# Designing a minibinder against a phosphate-binding protein

The binder covers a helical stretch of its target and the loop that follows. This surface mixes exposed aromatic side chains and a methionine with positively charged lysines and an arginine. The target is a phosphate ABC transporter substrate-binding protein from unclassified Gammaproteobacteria, or possibly one domain of it. All structures and outcomes here are computed, and none comes from an experiment.

Target sequence: MLSMLFMMSVFSVVLAEPDEEDTFYIIVNKNNSIETITIGQLSRVFTKKTKKFDNGVAALPIAQRASRSVTQLFNLRVLKKNAKQLKYYWSRKMFSGSSKPPKALSSDMEVEKFVASLQNAIGYVSQLPTSTQVKVLTVEP

Starting binder, 76 residues: MDAWEIMRRVLEEVNRQLPEEFRGLPPLDPEADKTEEGREAIEERIAYLRRNSPEARRLMARLVEEVIREDEEAQQ

Predicted structure:
Amino acid sequence: MLSMLFMMSVFSVVLAEPDEEDTFYIIVNKNNSIETITIGQLSRVFTKKTKKFDNGVAALPIAQRASRSVTQLFNLRVLKKNAKQLKYYWSRKMFSGSSKPPKALSSDMEVEKFVASLQNAIGYVSQLPTSTQVKVLTVEP
Amino acid sequence: MDAWEIMRRVLEEVNRQLPEEFRGLPPLDPEADKTEEGREAIEERIAYLRRNSPEARRLMARLVEEVIREDEEAQQ
């Protein structure tokens, strides 16, 4: 009885596949000079607290629609905001400054195409990009 | 409400309270928050009022908090 319960517990331990639901990739144009980015810099760029990467290169953030799970994951992990907090952030930001929410695209493919076409664009996707015109950044704490 | 609907509602209330600030401007579509063209018009109107009317700028800052509060209450 005890050994059957132990074997069932061990057998039932399935490592989650985190790469499609619990992960995202940060992509930039292949000709962008940056290779790494911190969570803090990513947050500042996507909340438009800065218009540049730390090395002075212009940064154009590209989001995905709020209904996408990759968007919700990015917002929680990087921006530390849920959908309600983020809509109120942008509502206030528009009236207190000239910043509008980043352009929100409807799919990974659209983000890849947009980033491939603009040297200063930065976006997030749920799967590794297929285009050779973009590259994945190393994200540091 | 999403952020664009909040912004449209604030502009509608500014227009109601400060109609002279809107004189000679095209009316905003009541559904402007739902299209890219309408969202651009919302953004341009906010920028225009911020540049040209200190009174509208102050009013928008107050109204955004009121509309947010209403949205929070409607979601409870």

At the start, three binder helices meet the target. Helix 1 lays W4, I6, M7 and V10 across target Y88, S91, M94, F95 and P101. Helix 2 brings E43, I46 and R50 to target M94, F95 and the loop. Helix 3 runs from target F95 back to R92, Y88 and K87.

Each step makes one or more swaps in the parent, meaning the best design so far, and is compared with that parent.

## Step 1: R50I/V64L/D71L

The calculation strongly disfavors R50I/V64L/D71L and cannot place the variant on the target with confidence. In the parent, R50 on helix 2 hydrogen-bonds to the backbone of target F95 and S96. On helix 3, V64 rests against target S91 and F95, while D71 forms a salt bridge with target K87 and a hydrogen bond with Y88.

Isoleucine and leucine side chains can make none of these polar bonds. That is a plausible cause, although the three swaps cannot be judged separately.

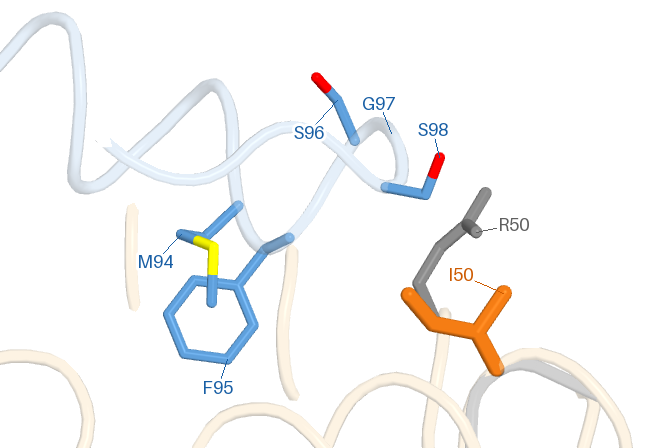
R50I, with the variant laid onto the earlier pose near target M94, F95, S96, G97 and S98; close-ups show old side chains in gray, new ones in orange and target residues in blue. Throughout, dashed lines are the polar contacts of just the one model drawn; the text follows the consensus of the predictions, so the two can differ.

## Step 2: W4Y

W4Y is favored by the calculation and becomes the parent. The tryptophan on helix 1 lies against target M94 and P101, whereas the smaller tyrosine keeps only P101. Nearby, binder D2 and I6 now touch target K87, and binder M1 loses its backbone hydrogen bond to that lysine.

Aromatic rings sit well against proline. Tyrosine may preserve this pairing while letting the start of the helix settle differently.

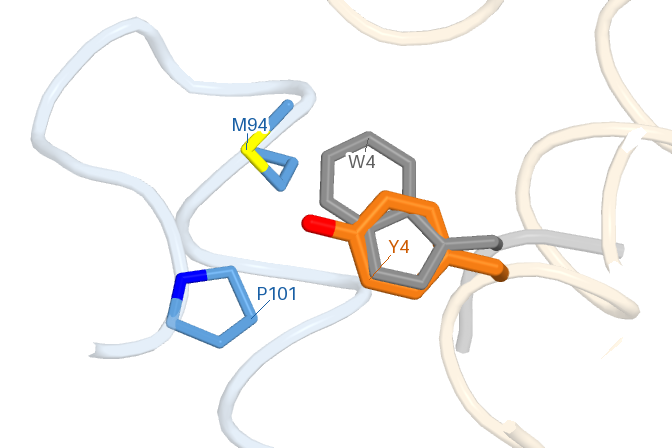
W4Y beside target M94 and P101.

## Step 3: V10Q

V10Q is disfavored by a wide margin. Glutamine on helix 1 still touches target F95, as valine does. Binder Y4 gains contact with target M94 and binder M7 with S91, while binder E43 loses M94.

The likely cost is a polar amide in a nonpolar setting, where it gives up water without finding a good partner. Touching a residue does not mean suiting it.

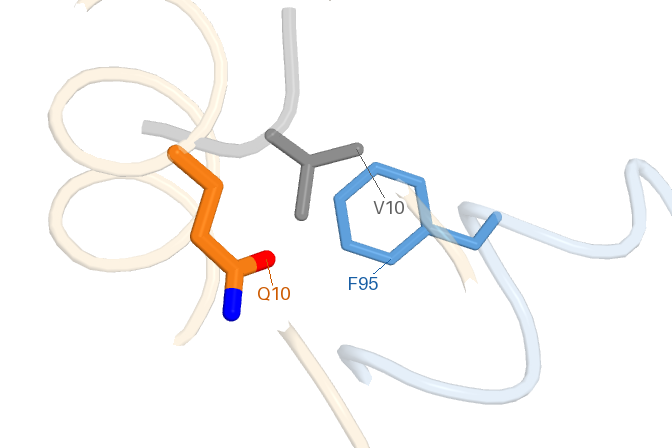
V10Q next to target F95.

## Step 4: E65D

The calculation disfavors E65D. Glutamate on helix 3 both forms a salt bridge with target R92 and lies along its side chain. Aspartate keeps the bridge but loses the packing, and elsewhere binder Y4 picks up target M94.

With the charge unchanged, the missing methylene seems to matter. Aspartate is also generally less comfortable within a helix.

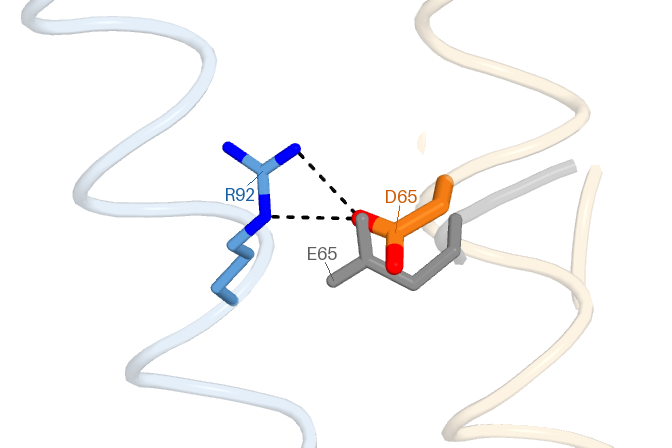
E65D facing target R92.

## Step 5: M7Y/D71F

M7Y/D71F is heavily disfavored, and no reliable binding arrangement emerges. The parent's flexible M7 on helix 1 fits against target M94 and F95, where a rigid tyrosine may be hard to accommodate. Phenylalanine at 71 cannot reproduce the aspartate's bonds to target K87 and Y88. Either swap could be responsible, though this is another unfavorable variant that lacks D71.

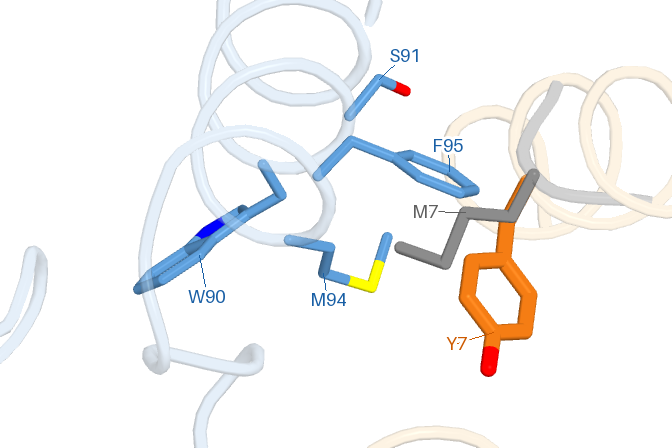
M7Y among target W90, S91, M94 and F95.

## Step 6: I6K/E43R/E72S

For I6K/E43R/E72S the calculation is strongly unfavorable, leaving the binder's position uncertain. In the parent, I6 touches target K87, Y88 and S91. E43 touches target M94 and pairs with K100, and E72 rests on target Y88.

The swaps put a positive charge near K87, reverse the charge facing K100 and remove another acid. Repulsion from this basic surface is a reasonable inference, but no single swap can take the blame.

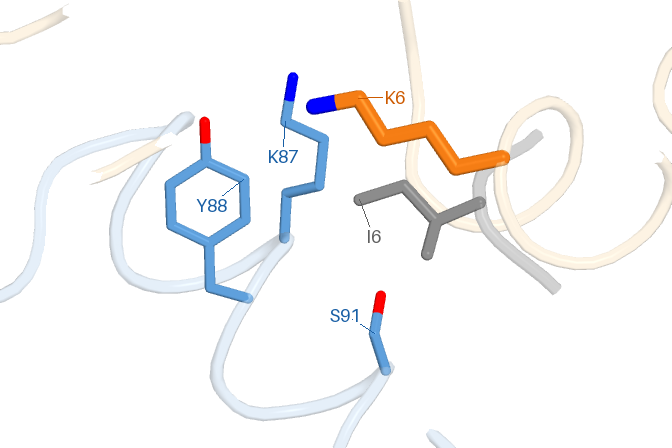
I6K, with the variant laid onto the earlier pose beside target K87, Y88 and S91.

## Step 7: I46W

I46W is sharply disfavored by the calculation, which finds no convincing placement for it. Isoleucine on helix 2 nestles against target M94 and F95. Tryptophan is also hydrophobic, but its double ring is probably too large for the space between the binder's helices and these target residues.

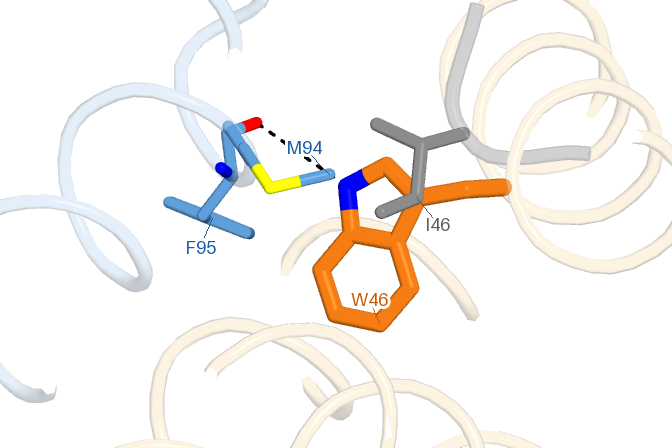
I46W against target M94 and F95.

## Step 8: M1L/E72A

M1L/E72A is neither favored nor disfavored, so the parent stays. At the binder's N-terminus, neither methionine nor leucine keeps a steady contact with the target. Alanine at 72 still touches target Y88 and shows a backbone hydrogen bond to it. The long glutamate side chain therefore appears to contribute little here.

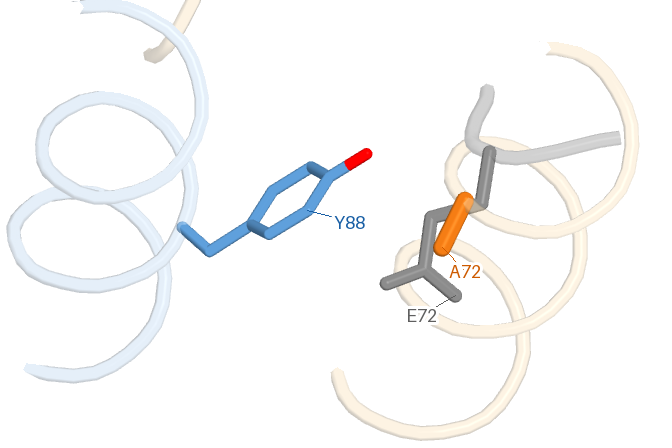
E72A beside target Y88.

## Step 9: I68F

The calculation weighs heavily against I68F. Isoleucine on helix 3 touches target Y88 and R92, but phenylalanine keeps only Y88. The changes spread: binder D71 loses its salt bridge to target K87, binder D2 leaves that lysine, and binder E72 leaves Y88. Binder R39 also comes near the like charge of target R65.

A bulky ring seems to unsettle the fit of this helix, at a cost to its neighbors.

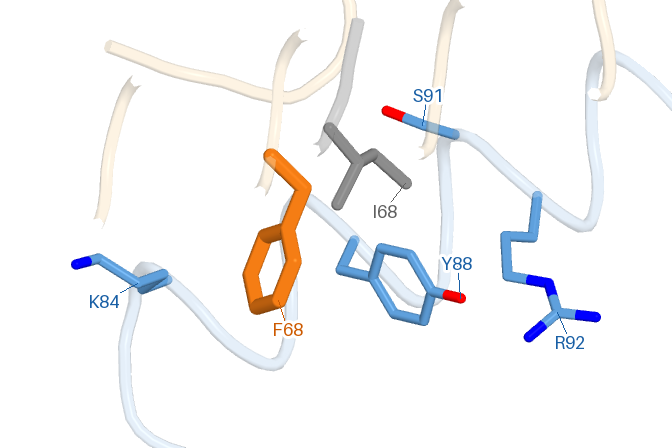
I68F among target K84, Y88, S91 and R92.

## Step 10: M60F/E72D

The calculation favors M60F/E72D, and both swaps are carried forward. Phenylalanine at 60, on helix 3, keeps methionine's contact with target F95 and makes it a meeting of aromatic rings. Aspartate at 72 exchanges packing on target Y88 for a salt bridge with K84.

The binder also shifts. Its Y4 reaches target M94, M7 reaches S91 and R57 reaches F95, while D2 leaves K87 and I6 leaves Y88 and S91. Both swaps make chemical sense, but this step cannot divide the credit.

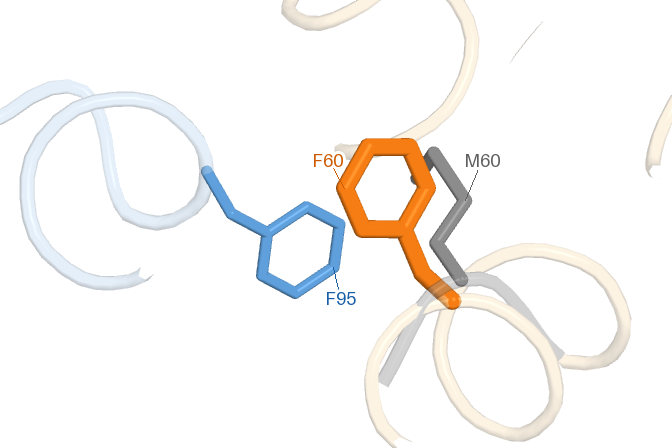
M60F at target F95, with the old binder laid onto the new pose.

## Step 11: A61G

A61G leaves the calculation essentially indifferent and is not kept. Neither residue makes a steady target contact from this position on helix 3. Glycine usually destabilizes helices, but no clear penalty appears here.

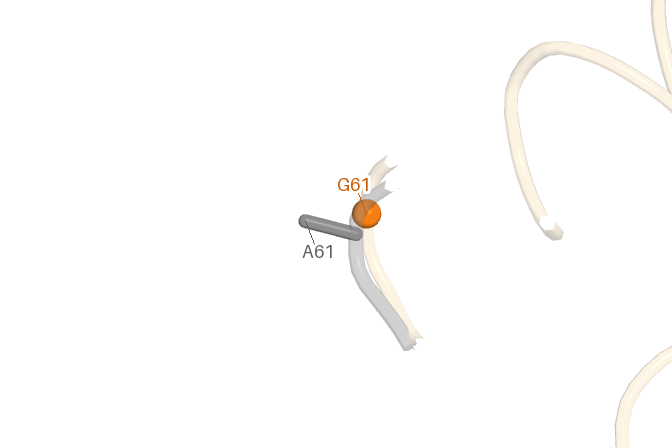
A61G, with no target residue close enough to be drawn.

## Step 12: I6M/F60M/V64L

I6M/F60M/V64L is strongly disfavored. Methionine at 6 adds target Y88 to the existing K87 contact, methionine at 60 stays on target F95, and leucine at 64 extends from target S91 to R92 and F95.

The binder moves, bringing its M7 and V10 onto F95 and its E43 onto M94. However, binder R50 loses its hydrogen bond to the F95 backbone, R57 leaves F95, and M7 leaves S91. The added packing may not make up for these losses and for the missing ring at 60.

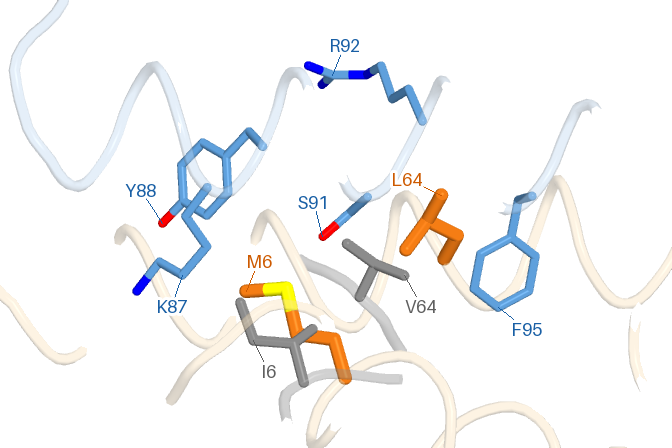
V64L and I6M near target K87, Y88, S91, R92 and F95.

## Step 13: R57K/F60P

R57K/F60P is disfavored by the calculation, and by a large amount. Arginine at 57 lies against target F95, whereas lysine makes no steady contact. Proline at 60 still touches F95, but it has no aromatic ring and no backbone NH to sustain helical hydrogen bonding. A distorted helix 3, poorer coverage of F95, or both could explain the result.

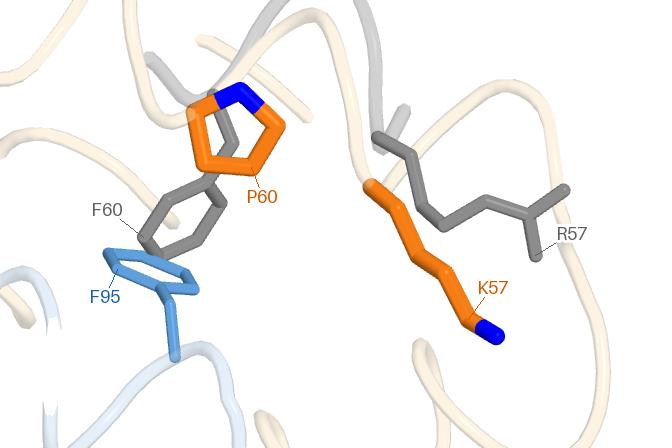
F60P and R57K around target F95.

## Step 14: F60M/V64L

The calculation disfavors F60M/V64L, though less severely than the step 12 variant. Methionine at 60 remains on target F95, and leucine at 64 again adds target R92 and F95 to S91. Binder I6 gains Y88, M7 gains F95 and E65 forms a salt bridge with R92. Meanwhile binder R57 loses F95, and I68 loses K84 and K87.

R57 leaves F95 in both variants that restore M60, hinting that F60 helps organize this region. The two variants differ only by I6M, so that swap appears costly in this background.

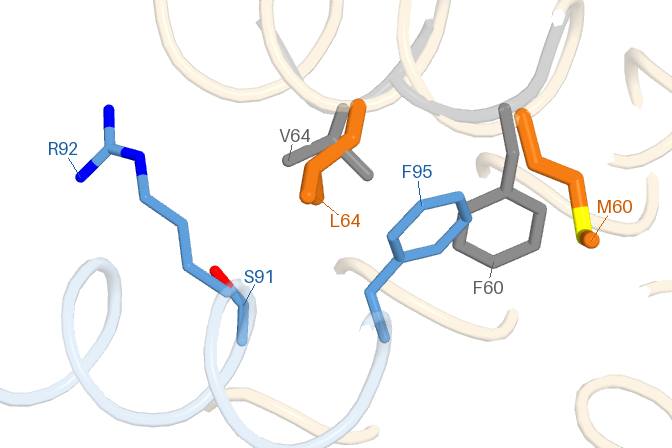
V64L and F60M near target S91, R92 and F95, with the old binder laid onto the new pose.

## Step 15: I6M/L28I

I6M/L28I is strongly disfavored by the calculation. Methionine at 6 touches target K87 just as isoleucine does, and position 28, in a binder loop, has no steady target contact before or after. The contacts do not explain this outcome; an effect within the binder's own fold is possible.

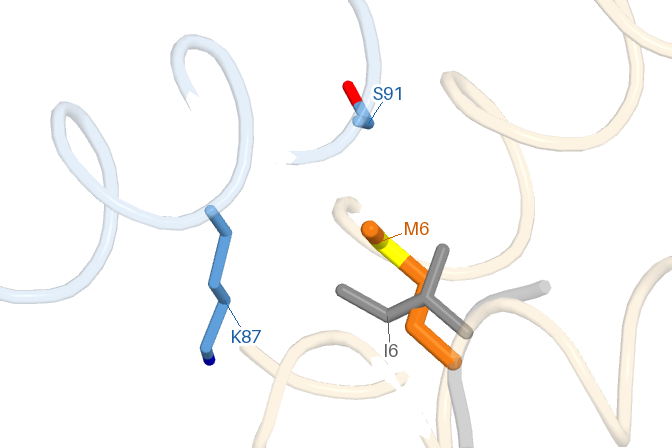
I6M beside target K87 and S91.

## Step 16: I6M/V64L/V67F

I6M/V64L/V67F is favored by the calculation and becomes the parent. Methionine at 6 moves the contact from target K87 to Y88, and leucine at 64 again spans target S91, R92 and F95. Position 67 on helix 3 has no steady target contact as either valine or phenylalanine.

Binder M7 gains target F95, E43 packs against K100, and R50 adds a hydrogen bond to the M94 backbone. Binder I46 loses F95, and I68 loses K84 and K87.

I6M and V64L have appeared in disfavored variants, so their value seems to depend on context. Here F60 is retained, and F67 may adjust packing between the binder's helices. Only the combination can be credited.

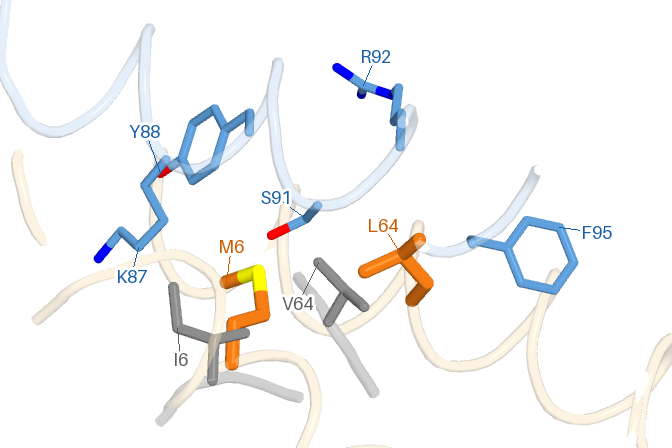
V64L and I6M near target K87, Y88, S91, R92 and F95.

## The resulting design

The step 16 design is the best overall. It carries W4Y/I6M/M60F/V64L/V67F/E72D, is strongly favored over the start, and has a confidently predicted interface.

Final sequence: MDAYEMMRRVLEEVNRQLPEEFRGLPPLDPEADKTEEGREAIEERIAYLRRNSPEARRLFARLLEEFIREDDEAQQ

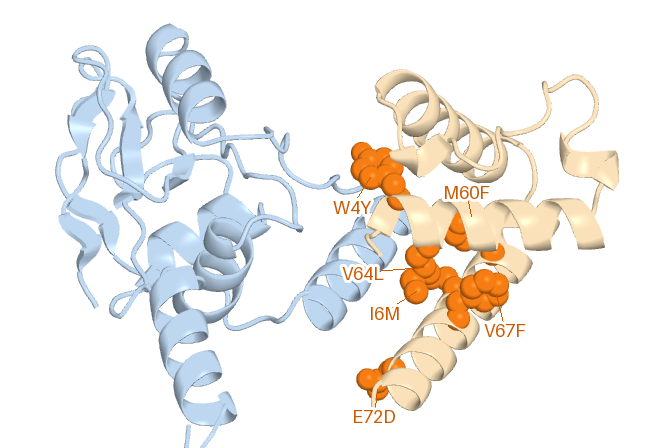
The final complex, with the target in pale blue, the binder in pale orange and side chains that differ from the start as orange spheres.

## What this target wants from a binder

The predictions favor a closely fitted, largely nonpolar enclosure around target M94 and F95. Binder M7, F60, A61, L64 and R57 surround F95, while I46 and Y4 cover M94 and Y4 also meets P101. Tyrosine is preferred to tryptophan at 4, and the favored designs from step 10 onward have an aromatic ring at 60. Farther along, binder I68 fits against target Y88 and R92, with M6 also on Y88.

Around this center, the predictions favor acids facing the target's positive charges: binder E43 with K100, E65 with R92, D71 with K87 and D72 with K84. Position 65 does better with glutamate's length. Binder D71 also hydrogen-bonds to target Y88, and R50 donates hydrogen bonds to the backbone of target M94 and F95.

The calculation argues against large rings at 46 and 68 and a polar amide at 10. With less certainty, because these swaps come in groups, it also argues against tyrosine at 7, proline at 60, added positive charge at 6 or 43, and nonpolar replacements for R50 or D71. Methionine at 6 and leucine at 64 are favored only together, in the company of F60 and F67.